# Nanobody mutants against UPF0146 protein Msp_1203

The target is UPF0146 protein Msp_1203, from Methanobacteriaceae.

Target sequence: MSKVWENFSEYIINNYQDSKKIIEVGVGKITEPSDILKKHLPNTTINLVDIYPCNSDVIKDDITNPTDKIYEDADLIYSIRPPEELQPDILKLSDKYNSDVIIKPLFTEEINFNFQQRLKLVNYKRMAFYIMKRE

Starting nanobody, numbered sequentially and not by an antibody scheme: QVQLVESGGGVVQPGRSLRLSCAASGFISSIIRMGWYRQAPGKQRELVARIQVPSHPTNYADSVKGRFTISRDNSKNTMYLQMNSLKPEDTAVYYCAASETRMVNDPMLYWGQGTQVTVSS

Predicted structure:
């Protein structure tokens, strides 16, 4: 289990090490990725966002009505196991703030078909997730 | 559809300075990252420094940290490499490059012609 999150974090570190800002939206029980990113990317702003924050490190915000200062200049927005109904709003954040997106779904078939055309499946060290790169 | 033109290379003695320029033209609104690369004879091309548009330096090779400074003038669409305390090991062809993506492992899409820097006594 911890290997999955080490590998997920490794993918982000290897590809997004130049980022000014990375945002996690929907911060739940899985904290290992953000901890690893903060450790290995000390010059990157890492914002953790949830509508119902579980601790003081998580910024309260509703991504359907986003507060600009949280997301502006984000190079990557990622979400771990976002509910299907929130996936459109995550993509809207990317459109509004011109950032890449990574979605690690609960199950691979849980991605909304309409959004699957915008997302590319990535397989990395036996782990799968979806990425949308800004064009 | 993006053209990159380097200038500022030359022959200098060790310890001296040079400033390289890279002027970008064409469809430059799509550029997200730029960088300087160098290739010494018989060696692979290596990253020297990267900058994220408009003017945020992001990375330096260990061998140049503290000596080289990457910068960019967004109003002129021109990237610079200030090279101080030059060493013979810095001798190479220096290339300007640009990318339309944020992922650092994606290949650079646009390349300049290169400018020779020679550091010798």
């Amino acid at each position: 289990m911890s290997k999955v999150w080490e590998n997920f974090s490794e993918y982000i570190i290897n590809n997004y090490q130049d980022s000014k800002k990375i945002i996690e939206v929907g911060v739940g029980k899985i904290t290992e990725p953000s901890d690893i990113l903060k450790k290995h990317l000390p010059n990157t702003t890492i914002n953790l966002v949830d509508i119902y924050p579980c601790n003081s490190d998580v910024i309260k915000d509703d991504i359907t009505n986003p507060t600009d200062k949280i997301y502006e200049d984000a190079d990557l927005i990622y979400s771990i196991r976002p509910p299907e109904e929130l996936q459109p709003d995550i993509l809207k954040l990317s459109d509004k703030y011109n950032s890449d997106v990574i979605i690690k779904p609960l199950f691979t078939e849980e991605i909304n078909f309409n959004f699957q055309q915008r997302l590319k499946l990535v397989n990395y060290k036996r782990m799968a997730f979806y990425i949308m790169k800004r064009e | 559809q993006v053209q990159l033109v380097e200038s500022g290379g030359g022959v200098v003695q060790p310890g001296r300075s040079l400033r390289l320029s890279c002027a970008a033209s064409g469809f430059i609104s799509s550029i997200i990252r730029m960088g300087w690369y160098r290739q010494a004879p018989g060696k692979q091309r290596e990253l020297v420094a990267r900058i994220q548009v408009p003017s945020h330096p992001t990375n330096y090779a260990d061998s140049v940290k503290g000596r080289f400074t990457i910068s960019r003038d967004n109003s002129k669409n021109t990237m610079y490499l200030q090279m101080n305390s030059l060493k013979p090991e810095d001798t190479a062809v220096y290339y300007c490059a640009a990318s339309e993506t944020r992922m650092v492992n994606d290949p650079m899409l646009y390349w300049g012609q290169g400018t020779q820097v020679t550091v010798s006594s």

All the structures and binding outcomes below come from computation, and none has been measured.

1. What P54S does, basically, is boost predicted binding. Position 54 is in the nanobody's CDR2, and neither proline nor serine keeps a steady contact with the target. The differences turn up further along the loop, where binder T58 gives up its hydrogen bond and packing with target D18, and binder P57 settles against that aspartate. Proline restricts the backbone, so replacing it plausibly lets the loop sit more comfortably. P54S is carried forward.

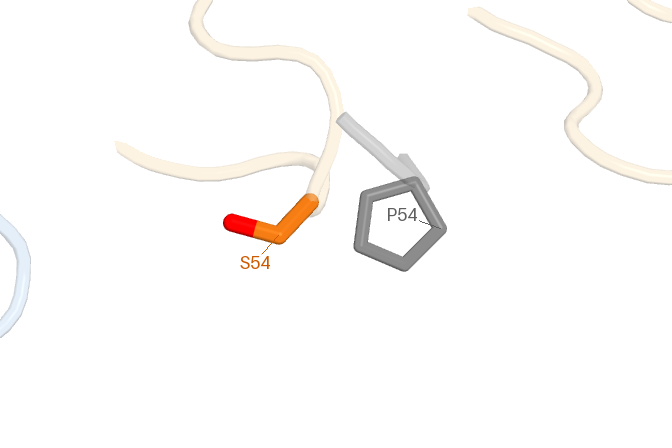
P54S, with the old side chain in gray and the new one in orange; target residues, blue in these close-ups, are too distant to be drawn here. Each close-up shows one of several predicted models, with close polar atoms joined by dashes; the text counts only contacts that most of the models share.

2. Carrying V104T, the binder is expected to attach less firmly than the best design so far. V104, in CDR3, makes a backbone-to-backbone hydrogen bond with target N15 and lies against target N15, Q17 and D18. The mutant cannot be placed reliably, so its contacts are unknown. Threonine has nearly the shape of valine but trades a methyl for a hydroxyl, which suggests that a nonpolar surface matters here even among polar neighbors. Valine stays.

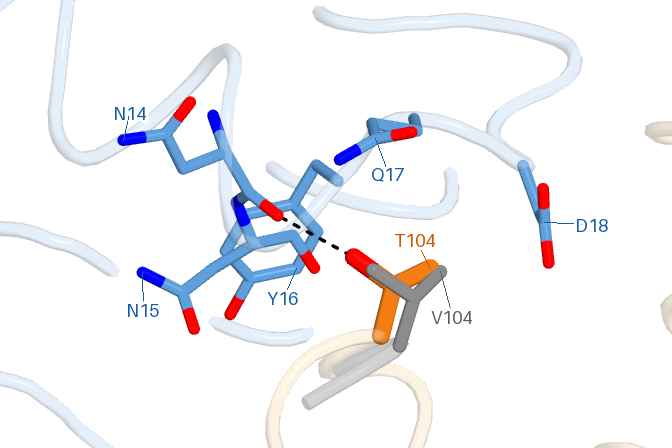
V104T with target residues N14, N15, Y16, Q17 and D18.

3. Here's the takeaway for R102Y: predicted binding deteriorates sharply. This CDR3 arginine forms salt bridges with target D75 and D100 and hydrogen-bonds to the backbone of target N98. With tyrosine, no dependable binding geometry emerges. A neutral aromatic ring cannot supply the charge that pairs with those aspartates, which is the likely cost, and R102 is retained.

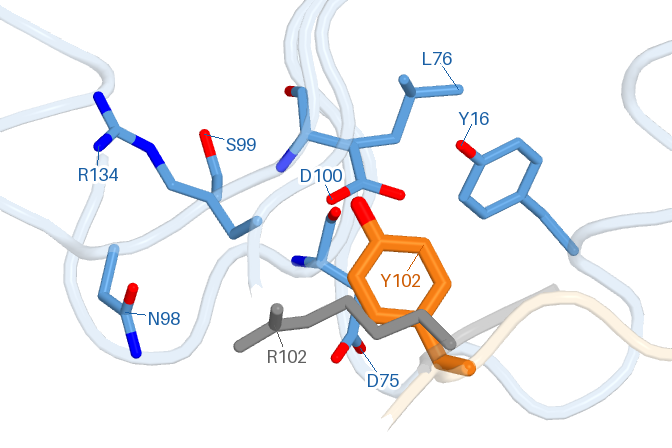
R102Y laid onto the earlier design's pose, with target residues including Y16, D75, N98 and D100.

4. Computed binding strength for the V104H mutant is far lower than for the best design so far. The compact valine that rests against target N15, Q17 and D18 becomes a larger, polar ring, and the arrangement of the complex turns uncertain. Histidine may be hard to accommodate while the binder's backbone stays close enough to bond with that of target N15. The mutation is dropped.

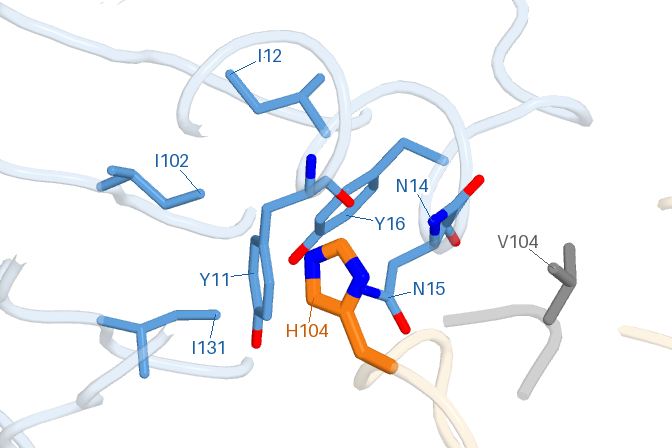
V104H superimposed on the earlier design's pose, with target residues including Y11, N14, N15 and Y16.

5. Following D106Q, the complex is predicted to be much less stable. D106, in CDR3, makes a salt bridge with target K133, whereas the glutamine mutant has no well-defined position on the target. Glutamine can still form hydrogen bonds, but it is longer and uncharged. The simplest reading is that the charge pair helps anchor this end of the loop, so the aspartate stays.

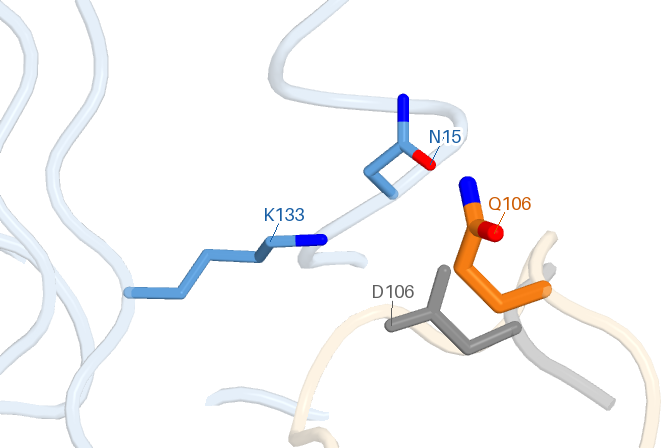
D106Q with target residues N15 and K133.

6. What V104R does is greatly reduce modelled binding. On paper, an arginine near target D18 could form a salt bridge, but there is no trustworthy structure of the mutant to support one. Valine sits close against target N15, Q17 and D18, and a long, charged side chain probably cannot reproduce that fit. A nearby opposite charge does not by itself make a good mutation, and this one is discarded.

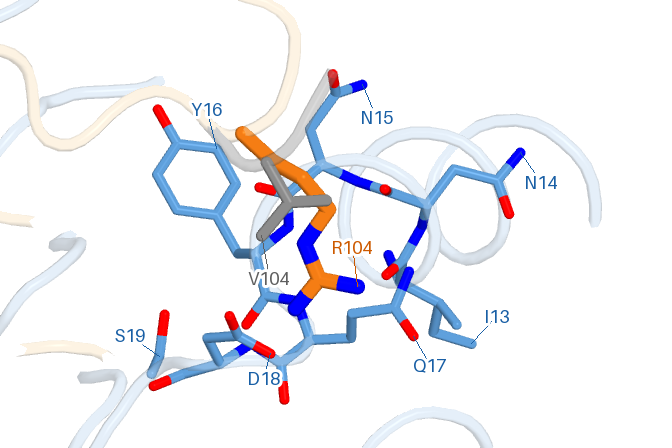
V104R laid onto the earlier design's pose, beside the target stretch from I13 to S19.

7. With M103N, the binder is expected to hold the target far less firmly. M103, in CDR3, nestles among target Y11, N15, Y16, I131 and K133, where aromatic rings and aliphatic carbons offer a largely hydrophobic surface. The asparagine mutant finds no convincing placement. Being shorter and polar, asparagine would probably leave that space underfilled and shed its water for little return. Methionine is kept.

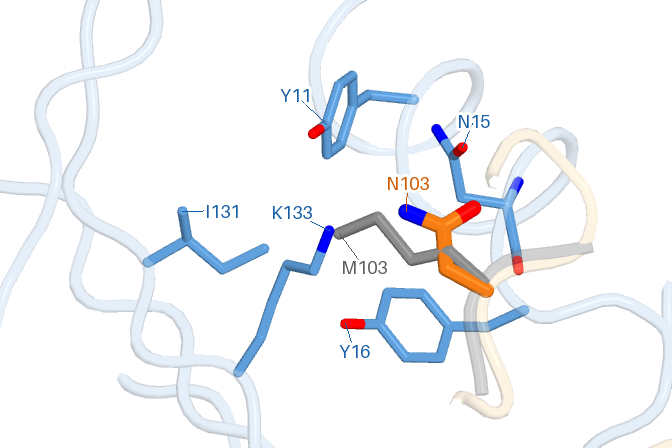
M103N overlaid on the earlier design's pose, with target Y11, N15, Y16, I131 and K133.

8. The takeaway for V104S is that predicted binding falls steeply. Valine's contacts with target N15, Q17 and D18 give way to a complex too uncertain to interpret. Serine is small, so excess bulk cannot be the only way to upset this position. Threonine, which keeps valine's branching and one methyl, costs less, suggesting that shape and nonpolar character both count. V104 remains.

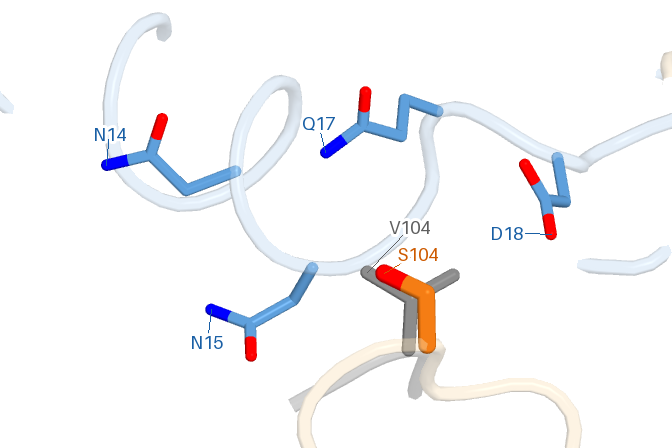
V104S laid onto the earlier design's pose, with target N14, N15, Q17 and D18.

9. Predicted binding strength for the N105Q mutant seems about level with the best design so far. In CDR3, N105 hydrogen-bonds to the backbone of target N14 and to target N15. Glutamine keeps the bond to N14 and leans against N15 in place of bonding to it. The same amide on a longer arm apparently does a comparable job. With no clear gain, the design keeps asparagine.

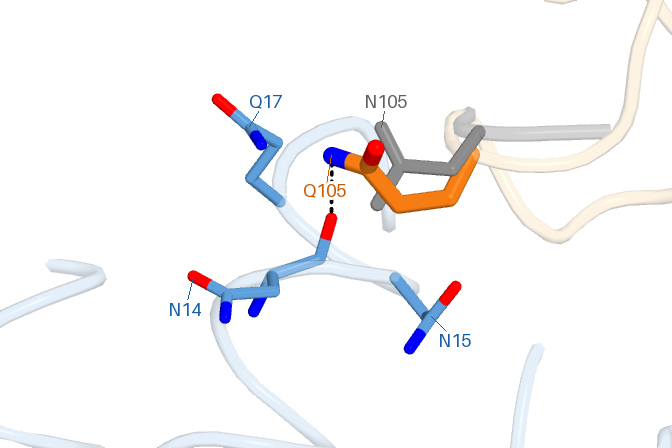
N105Q with target residues N14, N15 and Q17.

10. Following Q52K, the modelled complex is much less stable. Q52, in CDR2, hydrogen-bonds to target D75, and although lysine might seem a natural partner for an aspartate, the mutant has no reliable docking position. Target K20 is nearby, and binder R102 already pairs with target D75, so another positive charge may be unwelcome. Lysine also lacks the amide's hydrogen-bonding geometry. Glutamine stays.

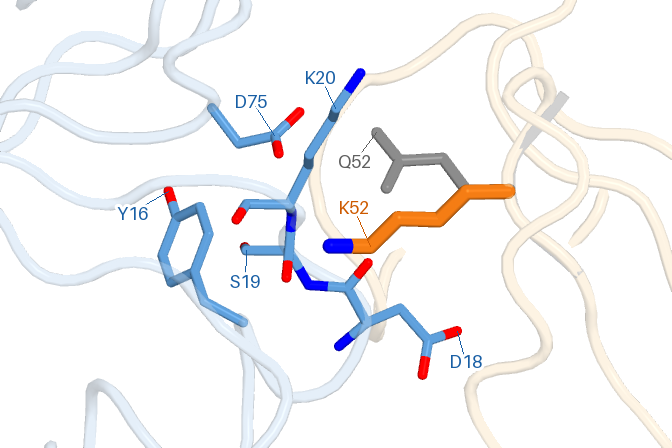
Q52K superimposed on the earlier design's pose, with target Y16, D18, S19, K20 and D75.

11. Carrying M103L, the binder is predicted to attach less firmly. Leucine keeps a hydrophobic side chain at the position facing target Y11, Y16 and I131, and the penalty is smaller than with asparagine. Even so, how the mutant sits on the target is unresolved. The patch seems to prefer the reach and flexibility of unbranched methionine, which is retained.

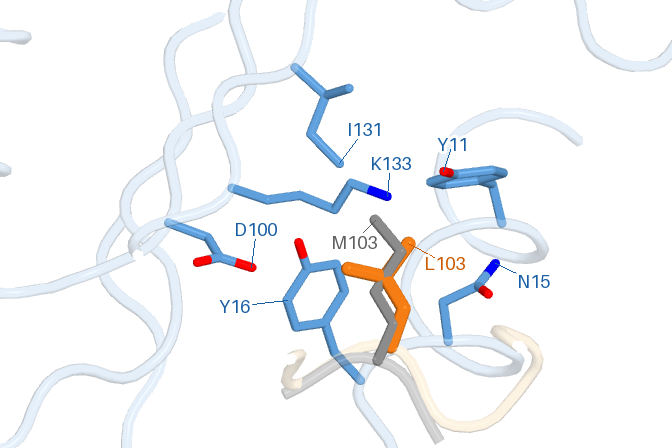
M103L with target residues Y11, N15, Y16, D100, I131 and K133.

12. Here's the takeaway for H56G: predicted binding improves. This CDR2 histidine touches target K20 in the starting design, but it has no lasting contact once P54S is present, and the glycine has none either. Direct contacts therefore don't explain the gain. Removing the ring may make room, or glycine may allow a more favorable turn in the loop. H56G joins P54S in the best design so far.

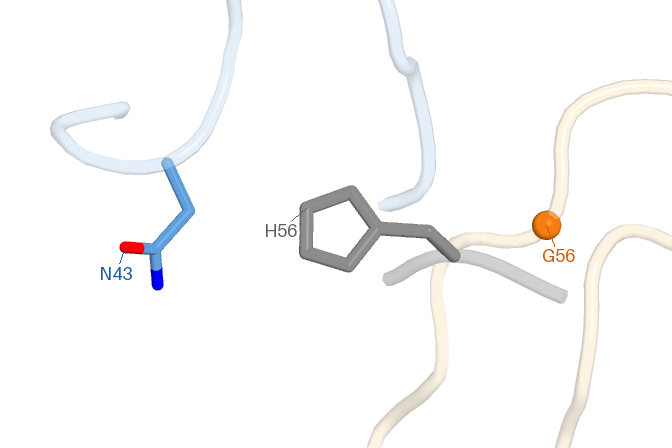
H56G with target residue N43.

13. Computed binding strength for the S55G mutant is higher than for the best design so far. Before the mutation, S55 in CDR2 lies against target K20 and hydrogen-bonds to target D75, while glycine only grazes target D18 and K20. Elsewhere, binder S54 gains a backbone hydrogen bond with target K20, binder P57 meets target N43, and binder V104 loses contact with target Q17. A more flexible loop seems to give up one hydrogen bond for a better overall fit. S55G is carried forward with P54S and H56G.

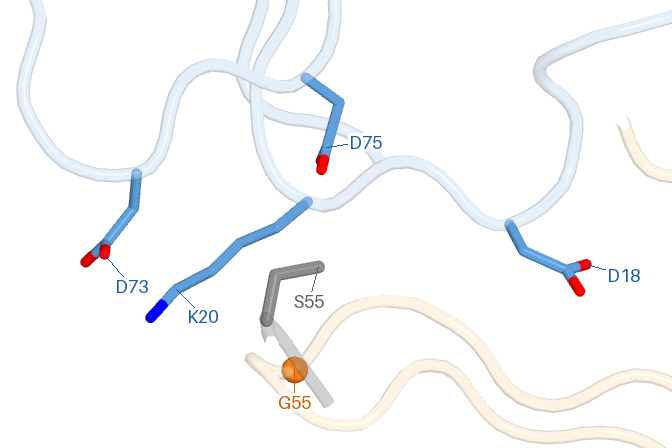
S55G with target residues D18, K20, D73 and D75.

14. After N59K, the complex is expected to be far less stable. In the best design so far, N59 of CDR2 hydrogen-bonds to target D18. The lysine mutant cannot be positioned with any certainty, so there is no evidence of a replacement salt bridge. Binder R50 already pairs with that aspartate, and a longer, positive side chain could crowd or repel the arginine. Asparagine is kept.

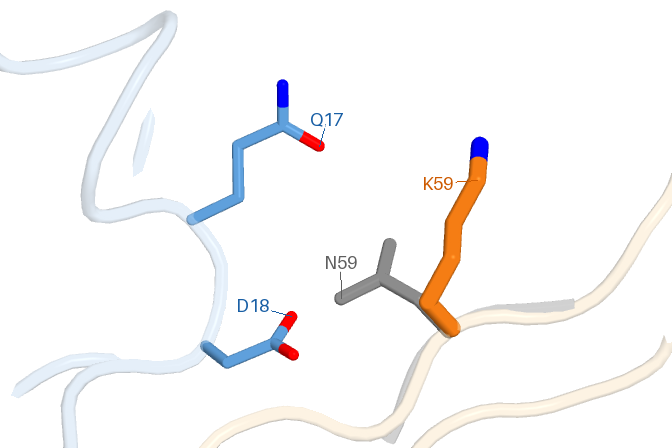
N59K laid onto the earlier design's pose, with target Q17 and D18.

15. What V104S does, now alongside the two CDR2 glycines, is cut predicted binding severely. Valine in this background still has its backbone bond to target N15 and its packing against target N15 and D18, while serine again leaves the binding mode unsettled. The gains in CDR2 apparently cannot make up for the loss of this CDR3 side chain, so valine stays.

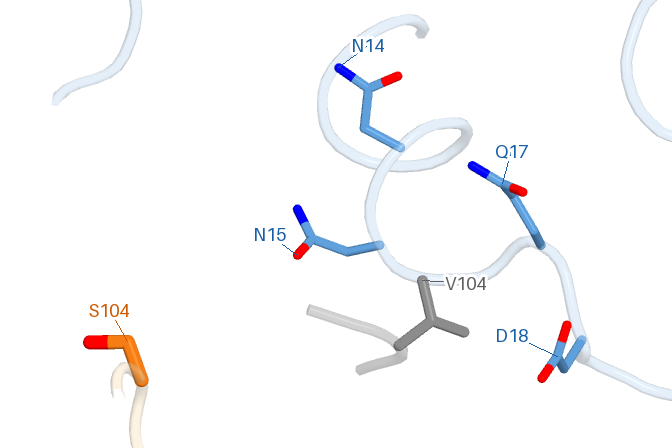
V104S overlaid on the earlier design's pose, beside target N14, N15, Q17 and D18.

16. With R33N, the binder is predicted to attach much less firmly. R33, in CDR1, only brushes target D18, yet the mutant yields no credible arrangement of the complex. So light a contact does not account for so large a loss. The arginine might attract the aspartate from a distance or support the neighboring binder loops, but both ideas are conjecture. R33 is retained.

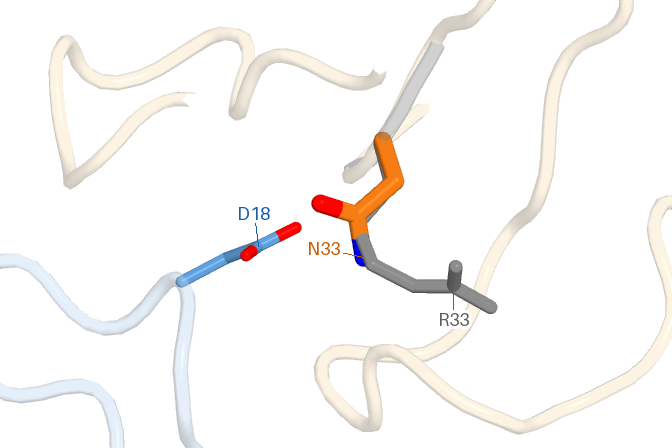
R33N laid onto the earlier design's pose, with target D18.

17. The upshot of G56L is that modelled binding deteriorates badly. The CDR2 glycine makes only glancing contact with target D18, S19 and K20, and where the leucine mutant would sit is unclear. Since both histidine and leucine fare worse than glycine, this position probably benefits from having no side chain, for either clearance or backbone freedom. G56 stays.

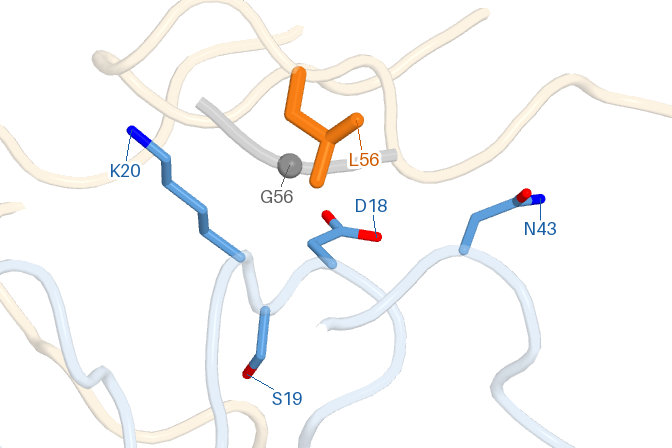
G56L superimposed on the earlier design's pose, with target D18, S19, K20 and N43.

18. Predicted binding strength for the R50W mutant is far below that of the best design so far. R50, in CDR2, lies against target D18, forms a salt bridge with it and hydrogen-bonds to target Q17. With tryptophan, the nanobody has no dependable orientation on the target. A rigid, neutral ring system removes the charge pair and is probably an awkward shape for this polar loop. Arginine is kept.

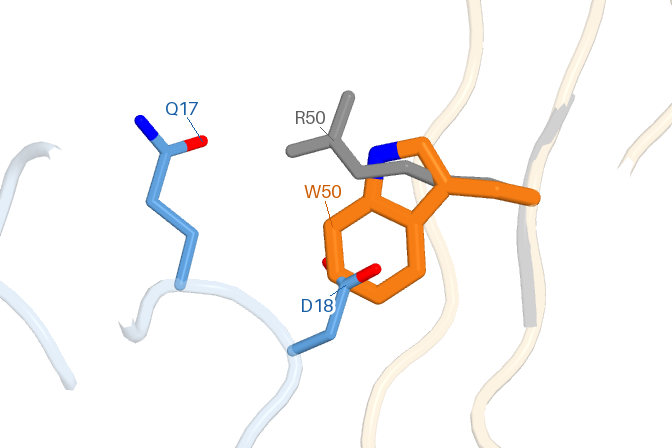
R50W laid onto the earlier design's pose, with target Q17 and D18.

The best design overall carries P54S, S55G and H56G, all in CDR2. It is predicted to bind far better than the starting nanobody, and its interface is modelled with confidence.

Final sequence: QVQLVESGGGVVQPGRSLRLSCAASGFISSIIRMGWYRQAPGKQRELVARIQVSGGPTNYADSVKGRFTISRDNSKNTMYLQMNSLKPEDTAVYYCAASETRMVNDPMLYWGQGTQVTVSS

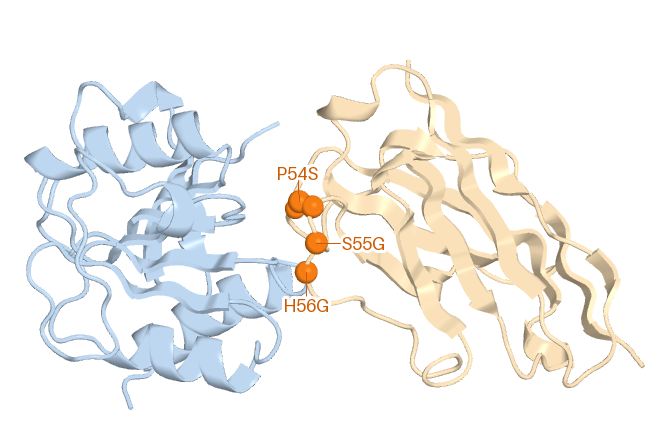
The whole final complex, with the target in pale blue, the binder in pale orange and the changes P54S, S55G and H56G as orange spheres.

So what does this target want? In CDR3, the predictions favor two nonpolar residues flanked by complementary charges. Binder R102 pairs with target D75 and D100, and binder D106 with target K133. Between them, position 103 does best with a flexible methionine against target Y11, Y16 and I131, and position 104 with a compact valine against target N15 and D18. Even the close substitutes, leucine at 103 and threonine at 104, lose ground. Position 105 accepts either asparagine or glutamine, both of which reach the backbone of target N14.

In CDR2, the predictions favor polar contacts on either side of a small, flexible turn. Binder R50 and N59 engage target D18, and binder Q52 bonds to target D75. Serine at 54 and glycines at 55 and 56 seem to let the backbone reach target K20 while binder P57 rests against target D18 and N43. R33 in CDR1 is worth keeping despite its faint contact.

The predictions argue against removing the charged anchors, putting polar side chains at 103 or 104, adding bulk at 56, or swapping the amides at 52 and 59 for lysine just because a target aspartate is close.